# Mutating a minibinder against a Legionella DUF1330 protein

The target was a DUF1330 domain-containing protein from Legionella, possibly a single domain of it. Its site was mostly helical, with an adjoining loop, and faced the first two helices of a 70-residue minibinder.

Target sequence: MQLIELFLPVYDNNNKKIPADLFKQTYDELIDEFGGLTAYTRAPMQGFWQKENDKVVKDELIIYEVMDDHFSSKWWHNYRTCLETRFKQERLIIRTHAIKLL

Starting design: QKLNFSPELESYIYNLITIAAKSKLSEEEFLESLRRAFADISPEEKAQLEKQLPKIIQKFKAFAEYLKSQ

A model of the two together, with the target as the first chain:
């Protein structure tokens, strides 16, 4: 079984917030494919550089996490290219590692 | 309706068509995803892909239309 982590940007390359509908579409697709999804944000924790807050906030990521028990590298390769097109990103990071459910 | 590719490459192409249509990609977005997905294939396979491109686009559009009718 594989744990899959998708690192999705909050802001596009023009520093505009990515529409919520794109995240909802991705969320629904992953639920339909894998039956469940965990979503959370990764944000900077340190605040004393407040004058640079726009840059730090714009580096915030949304992480979608699914468990895949029928892992297909073909499916993930192709899905990643569709997501890169959807989010207008040159490269989206998708990480996988083996897990065991007890 | 076979495309004239190796079984492995054909499998990747049909899988991408399915994902892209379910993801409601435009034709332009599908072509971009296709280009990204197969950037590293051999020159021979790339030439064959370009030759079959009209047929691949037709299959994508047909499947996308089928999904809209569901």
């Amino acid at each position: 079984m594989q744990l899959i982590e998708l690192f999705l940007p909050v802001y596009d390359n023009n520093n505009k917030k990515i529409p919520a509908d794109l995240f909802k579409q991705t969320y629904d697709e992953l639920i339909d494919e894998f039956g469940g999804l965990t979503a959370y944000t990764r944000a900077p924790m340190q605040g004393f550089w407040q004058k640079e807050n726009d840059k730090v906030v714009k580096d915030e990521l949304i992480i979608y996490e699914v468990m895949d028990d029928h892992f297909s590298s073909k499916w993930w390769h192709n899905y990643r290219t569709c997501l890169e097109t959807r989010f207008k990103q040159e490269r989206l990071i998708i990480r996988t590692h083996a897990i065991k459910l007890l | 309706q076979k495309l004239n590719f190796s079984p492995e490459l054909e499998s990747y192409i049909y899988n991408l068509i399915t994902i892209a249509a379910k993801s409601k990609l435009s034709e332009e977005e599908f072509l971009e995803s296709l280009r990204r997905a197969f950037a590293d294939i051999s020159p021979e396979e790339k030439a064959q892909l370009e030759k079959q491109l009209p047929k691949i686009i037709q299959k994508f559009k047909a499947f996308a239309e089928y999904l809209k009718s569901q």

All structures and binding outcomes came from computed predictions, and none was measured. Each round mutated the working design, meaning the best so far.

## Round 1: leucine 25 to tryptophan

Relative to the starting design, leucine 25 to tryptophan probably bound far worse. Leu25, in the loop between the binder's first two helices, had packed against target Cys82. The variant had no reliable pose, leaving the cause unclear.

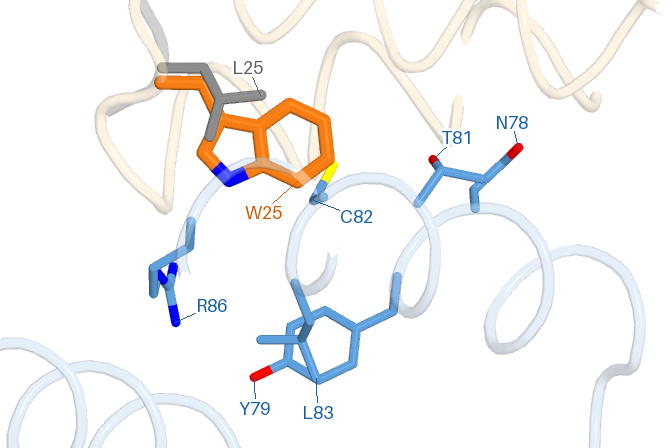
Leucine 25 to tryptophan, overlaid on the earlier pose near target Cys82, with the old side chain gray, the new one orange and target residues blue. Dashes in these pictures mark polar contacts in a single prediction; a bond that most other predictions lack is treated as absent in the text.

## Round 2: serine 23 to proline

Binding was modelled for serine 23 to proline, which hurt it badly. Ser23, in the binder's first helix, had hydrogen-bonded to target Glu29 and, through its backbone, to target Gln25. Proline lacks both a hydroxyl and a backbone NH, which may explain why no convincing complex emerged.

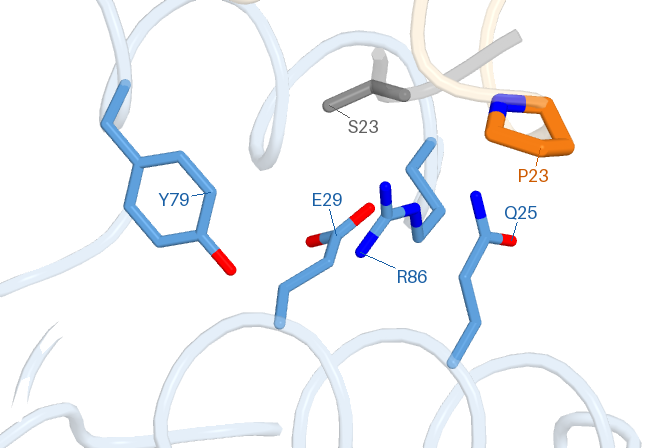
Serine 23 to proline, overlaid near target Gln25 and Glu29.

## Round 3: tyrosine 12 to glutamate, leucine 16 to histidine, alanine 37 to lysine

Against the working design, these three mutations likely lost heavily on binding. Binder Tyr12 had rested on target Lys74 and His77, Leu16 on Asn78, and Ala37 on Thr81. Charged or polar replacements may have disturbed this packing, but their effects could not be separated.

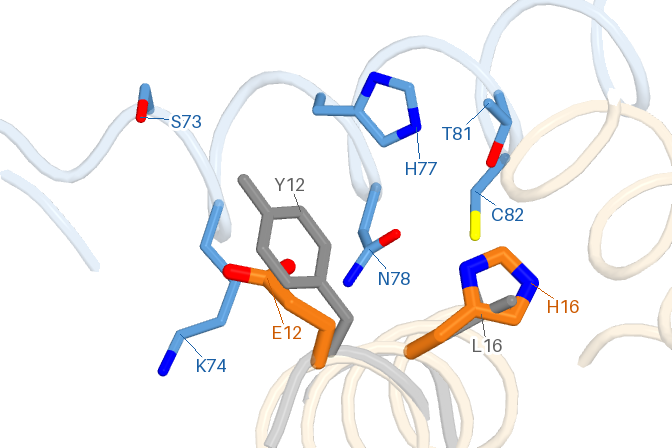
Tyrosine 12 to glutamate and leucine 16 to histidine, overlaid near target Lys74, His77 and Asn78.

## Round 4: leucine 25 to methionine

With leucine 25 to methionine, predicted binding deteriorated sharply. Methionine is hydrophobic and close to leucine in size, yet the model could not place the binder confidently. The original contact with target Cys82 did not explain this sensitivity.

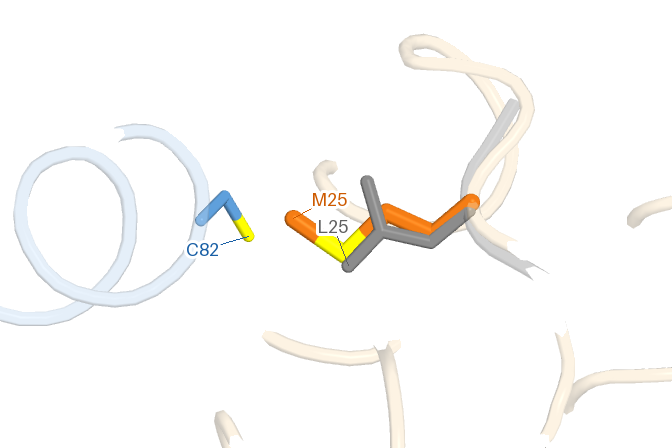
Leucine 25 to methionine, overlaid near target Cys82.

## Round 5: alanine 20 to methionine, serine 23 to aspartate, glutamate 32 to threonine

Relative to the working design, this combination probably bound far worse. Binder Ala20 and Glu32 had only grazed target Cys82 and Thr85, respectively. Asp23 could have repelled target Glu29, the serine's former partner, although no dependable pose or single mutant tested that idea.

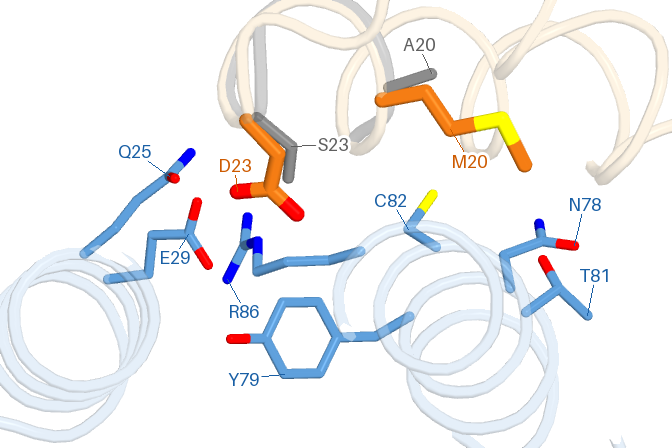
Serine 23 to aspartate and alanine 20 to methionine, overlaid near target Glu29 and Cys82.

## Round 6: tyrosine 12 to glutamine, serine 23 to histidine, glutamate 29 to serine

Binding was modelled for these mutations together, which weakened it greatly. They removed the ring beside target His77, the hydroxyl bonded to target Glu29, and the side chain lying on target Thr85. The pose became uncertain, and no one mutation could be blamed.

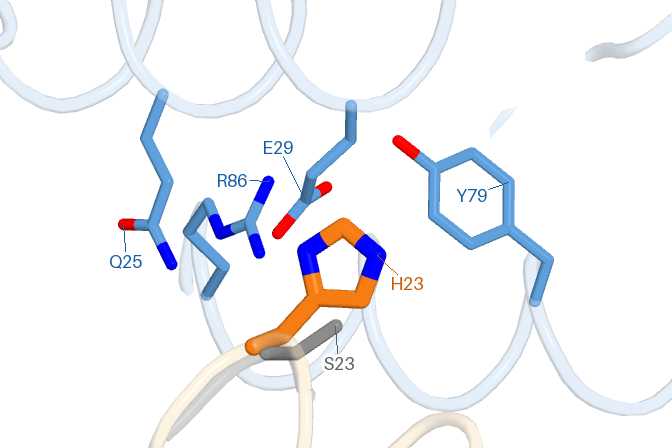
Serine 23 to histidine, overlaid near target Gln25 and Glu29.

## Round 7: asparagine 15 to leucine

Against the working design, asparagine 15 to leucine likely lost by a wide margin. Asn15, in the binder's first helix, had packed on target Lys74 and hydrogen-bonded to Asn78. Leucine's side chain cannot form that bond, a plausible reason for the unsettled pose.

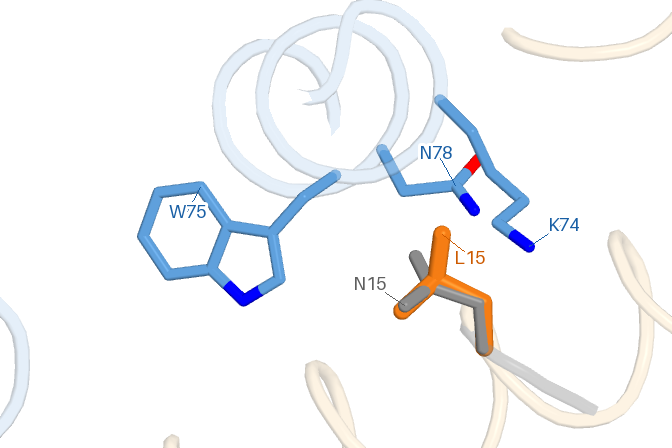
Asparagine 15 to leucine, overlaid near target Lys74 and Asn78.

## Round 8: serine 33 to glutamine

With serine 33 to glutamine, predicted binding fell steeply. Ser33, in the binder's second helix, had nestled against target Thr81 and Cys82, hydrogen-bonding to Thr85 and the Thr81 backbone. No reliable pose remained, perhaps because glutamine was too long for this space.

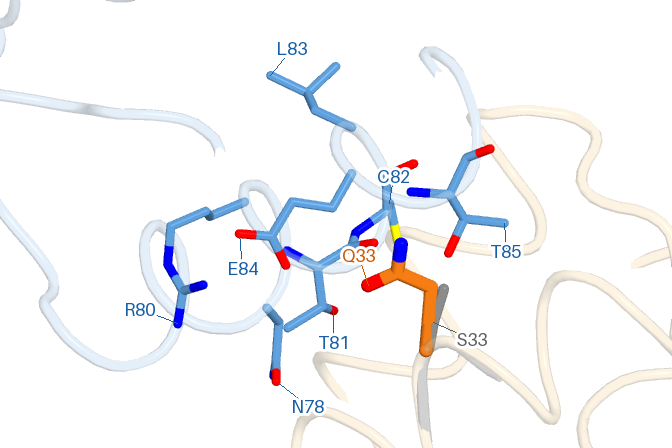
Serine 33 to glutamine, overlaid near target Thr81, Cys82 and Thr85.

## Round 9: asparagine 15 to glutamate, leucine 16 to tyrosine, alanine 20 to tyrosine

Relative to the working design, this set probably bound much worse. It put a charge and two large rings on the binder's first helix, which faced target Lys74, Asn78 and Cys82. Crowding or disrupted bonding to Asn78 was possible, but the pose was too uncertain to tell.

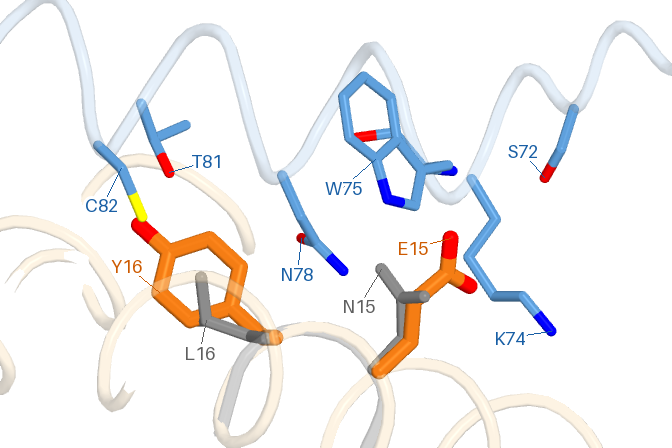
Asparagine 15 to glutamate and leucine 16 to tyrosine, overlaid near target Lys74 and Asn78.

## Round 10: tyrosine 12 to serine, glutamate 29 to glutamine

Binding was modelled for this pair, which improved it. Binder Ser12 gave up the packing on target His77, kept the Lys74 contact and the backbone bond to Asn78, and added another hydrogen bond to Asn78. Binder Gln29 still lay on target Thr85, now without a charge. Either mutation could have helped, and both entered the working design.

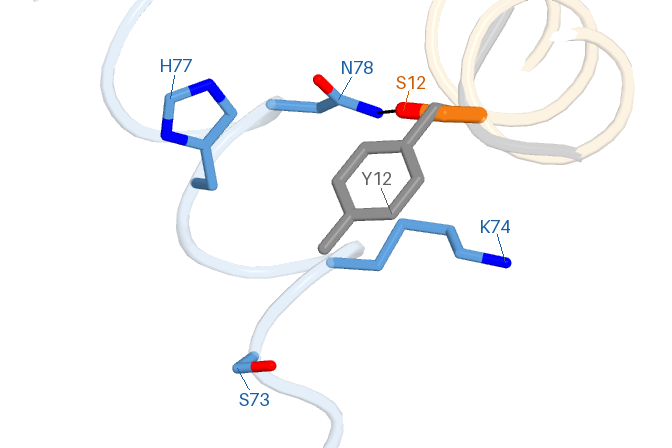
Tyrosine 12 to serine, near target Lys74, His77 and Asn78.

## Round 11: leucine 25 to tyrosine

Against the updated working design, leucine 25 to tyrosine likely won on binding. Binder Tyr25 extended its packing from target Cys82 to Thr85 and Arg86, and hydrogen-bonded to Arg86 and the Cys82 backbone. These gains apparently outweighed binder Ser33 losing its contacts with target Thr81, and binder Arg36 its bond to the target Glu90 backbone. Tyr25 was carried forward. Tryptophan and methionine had been tried before the round 10 mutations, so the comparison with them was indirect.

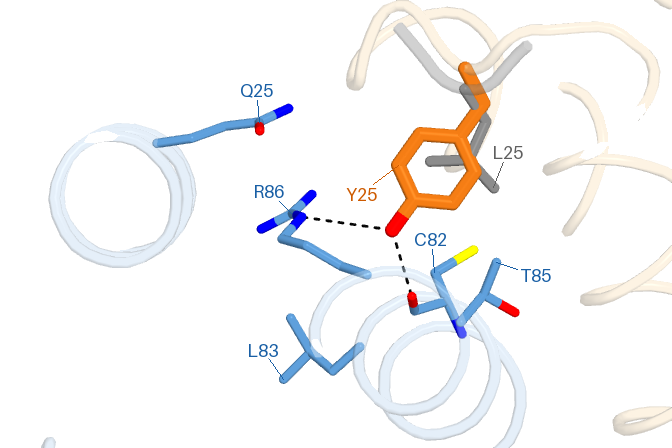
Leucine 25 to tyrosine, near target Cys82, Thr85 and Arg86.

## Round 12: leucine 16 to alanine

With leucine 16 to alanine, predicted binding dropped sharply and the pose became unreliable. Binder Leu16 had packed on target Asn78. Alanine probably offered too little surface, either for that contact or for the binder's own core.

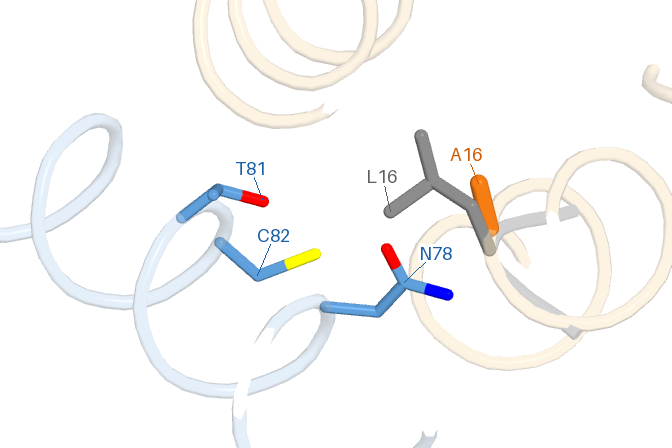
Leucine 16 to alanine, overlaid near target Asn78.

## Round 13: lysine 68 to alanine

Relative to the working design, lysine 68 to alanine probably bound about the same. Neither side chain, on the binder's third helix, made lasting contact with the target. Lys68 was retained.

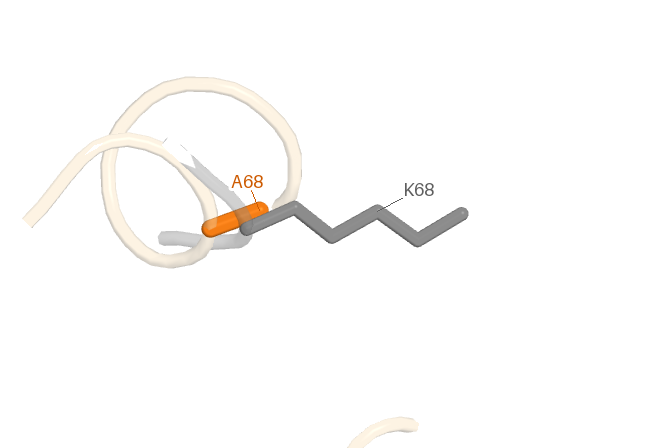
Lysine 68 to alanine, with no target residue close enough to draw.

## Round 14: tyrosine 25 to phenylalanine, glutamate 32 to aspartate, leucine 34 to histidine

Binding was modelled for these three mutations, which together strengthened it. Binder Phe25 lost tyrosine's hydrogen bonds and Arg86 contact but still covered target Cys82 and Thr85, suggesting that the hydroxyl was dispensable. The shorter Asp32 kept its packing on target Thr85 and added a hydrogen bond to it, while binder Ser33 regained its bond to the Thr81 backbone. Binder position 34 had no steady target contact before or after. All three were carried forward, with their individual contributions unresolved.

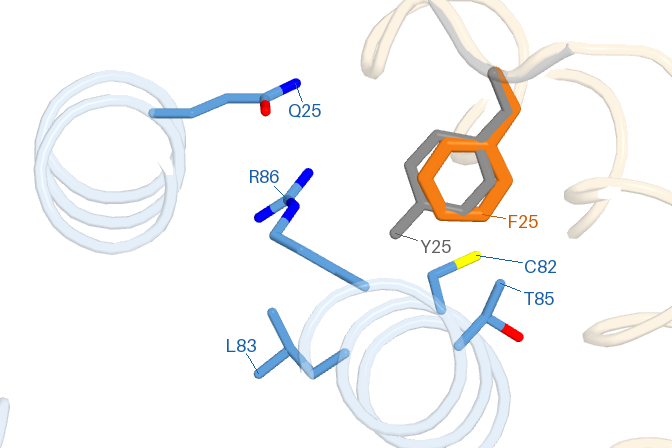
Tyrosine 25 to phenylalanine, near target Cys82, Thr85 and Arg86.

## Round 15: glutamate 8 to valine

Against the working design, glutamate 8 to valine likely lost heavily, leaving no trustworthy pose. Glu8, in the binder's first helix, had only brushed target Lys74, too little to explain the result. Lost charge attraction or valine's weaker helix preference may have contributed.

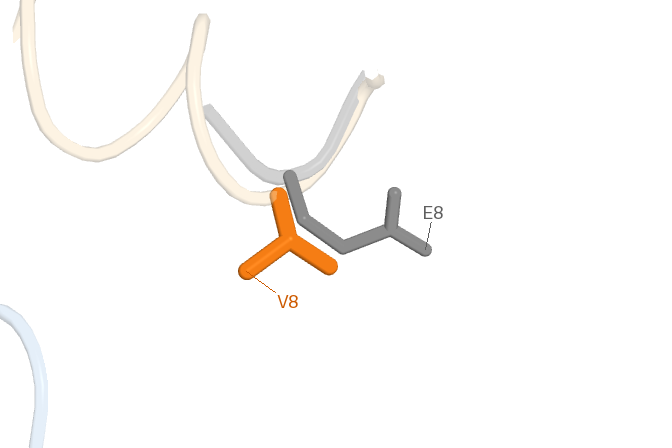
Glutamate 8 to valine, overlaid on the earlier pose, with no target residue close enough to draw.

## Round 16: aspartate 32 to threonine

With aspartate 32 to threonine, predicted binding declined. Binder Thr32 still packed on target Thr85 but no longer hydrogen-bonded to it. Binder Ser33 also lost its backbone bond to Thr85, and Asn15 its packing on target Lys74, although Arg36 regained its bond to the Glu90 backbone. Reduced bonding to Thr85 plausibly explained the decline, and Asp32 was retained.

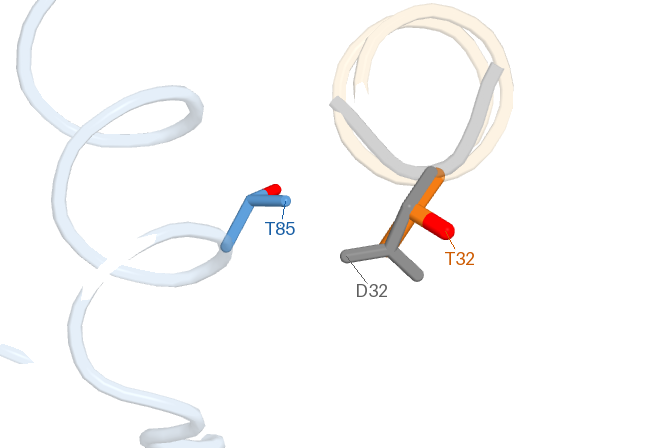
Aspartate 32 to threonine, near target Thr85.

## The resulting design

The best design came from round 14 and differed from the start at Ser12, Phe25, Gln29, Asp32 and His34. It had a confidently modelled interface and was predicted to bind far better than the starting design.

Final design: QKLNFSPELESSIYNLITIAAKSKFSEEQFLDSHRRAFADISPEEKAQLEKQLPKIIQKFKAFAEYLKSQ

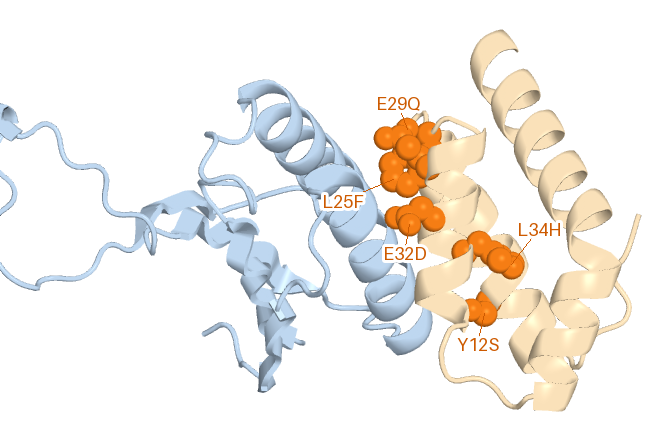
The whole final complex, with the target pale blue, the binder pale orange and side chains that differ from the start as orange spheres.

## What the predictions favored

The predictions favored short polar side chains around target Asn78 and Thr85. Binder Ser12 and Asn15 hydrogen-bonded to Asn78, and Asp32 and Ser33 to Thr85. Between these sites, they favored hydrophobic cover, with binder Leu16 on Asn78, Ile19 on Trp75, Asn78, Tyr79 and Cys82, and a six-membered aromatic ring at position 25 on Cys82 and Thr85.

At the edges, binder Ser23 bonded to target Gln25, Glu29 and Arg86, binder Ser11 bonded to Lys74, and binder Arg36 formed a salt bridge with Glu84. Ser11, Ile19 and Arg36 were never mutated, so their importance rested on contacts alone.

Single mutations argued against valine at binder position 8, leucine at 15, alanine at 16, proline at 23, tryptophan or methionine at 25, threonine at 32 and glutamine at 33. Every variant that replaced Leu16 or Ser23 was predicted to bind far worse, though most carried other mutations too.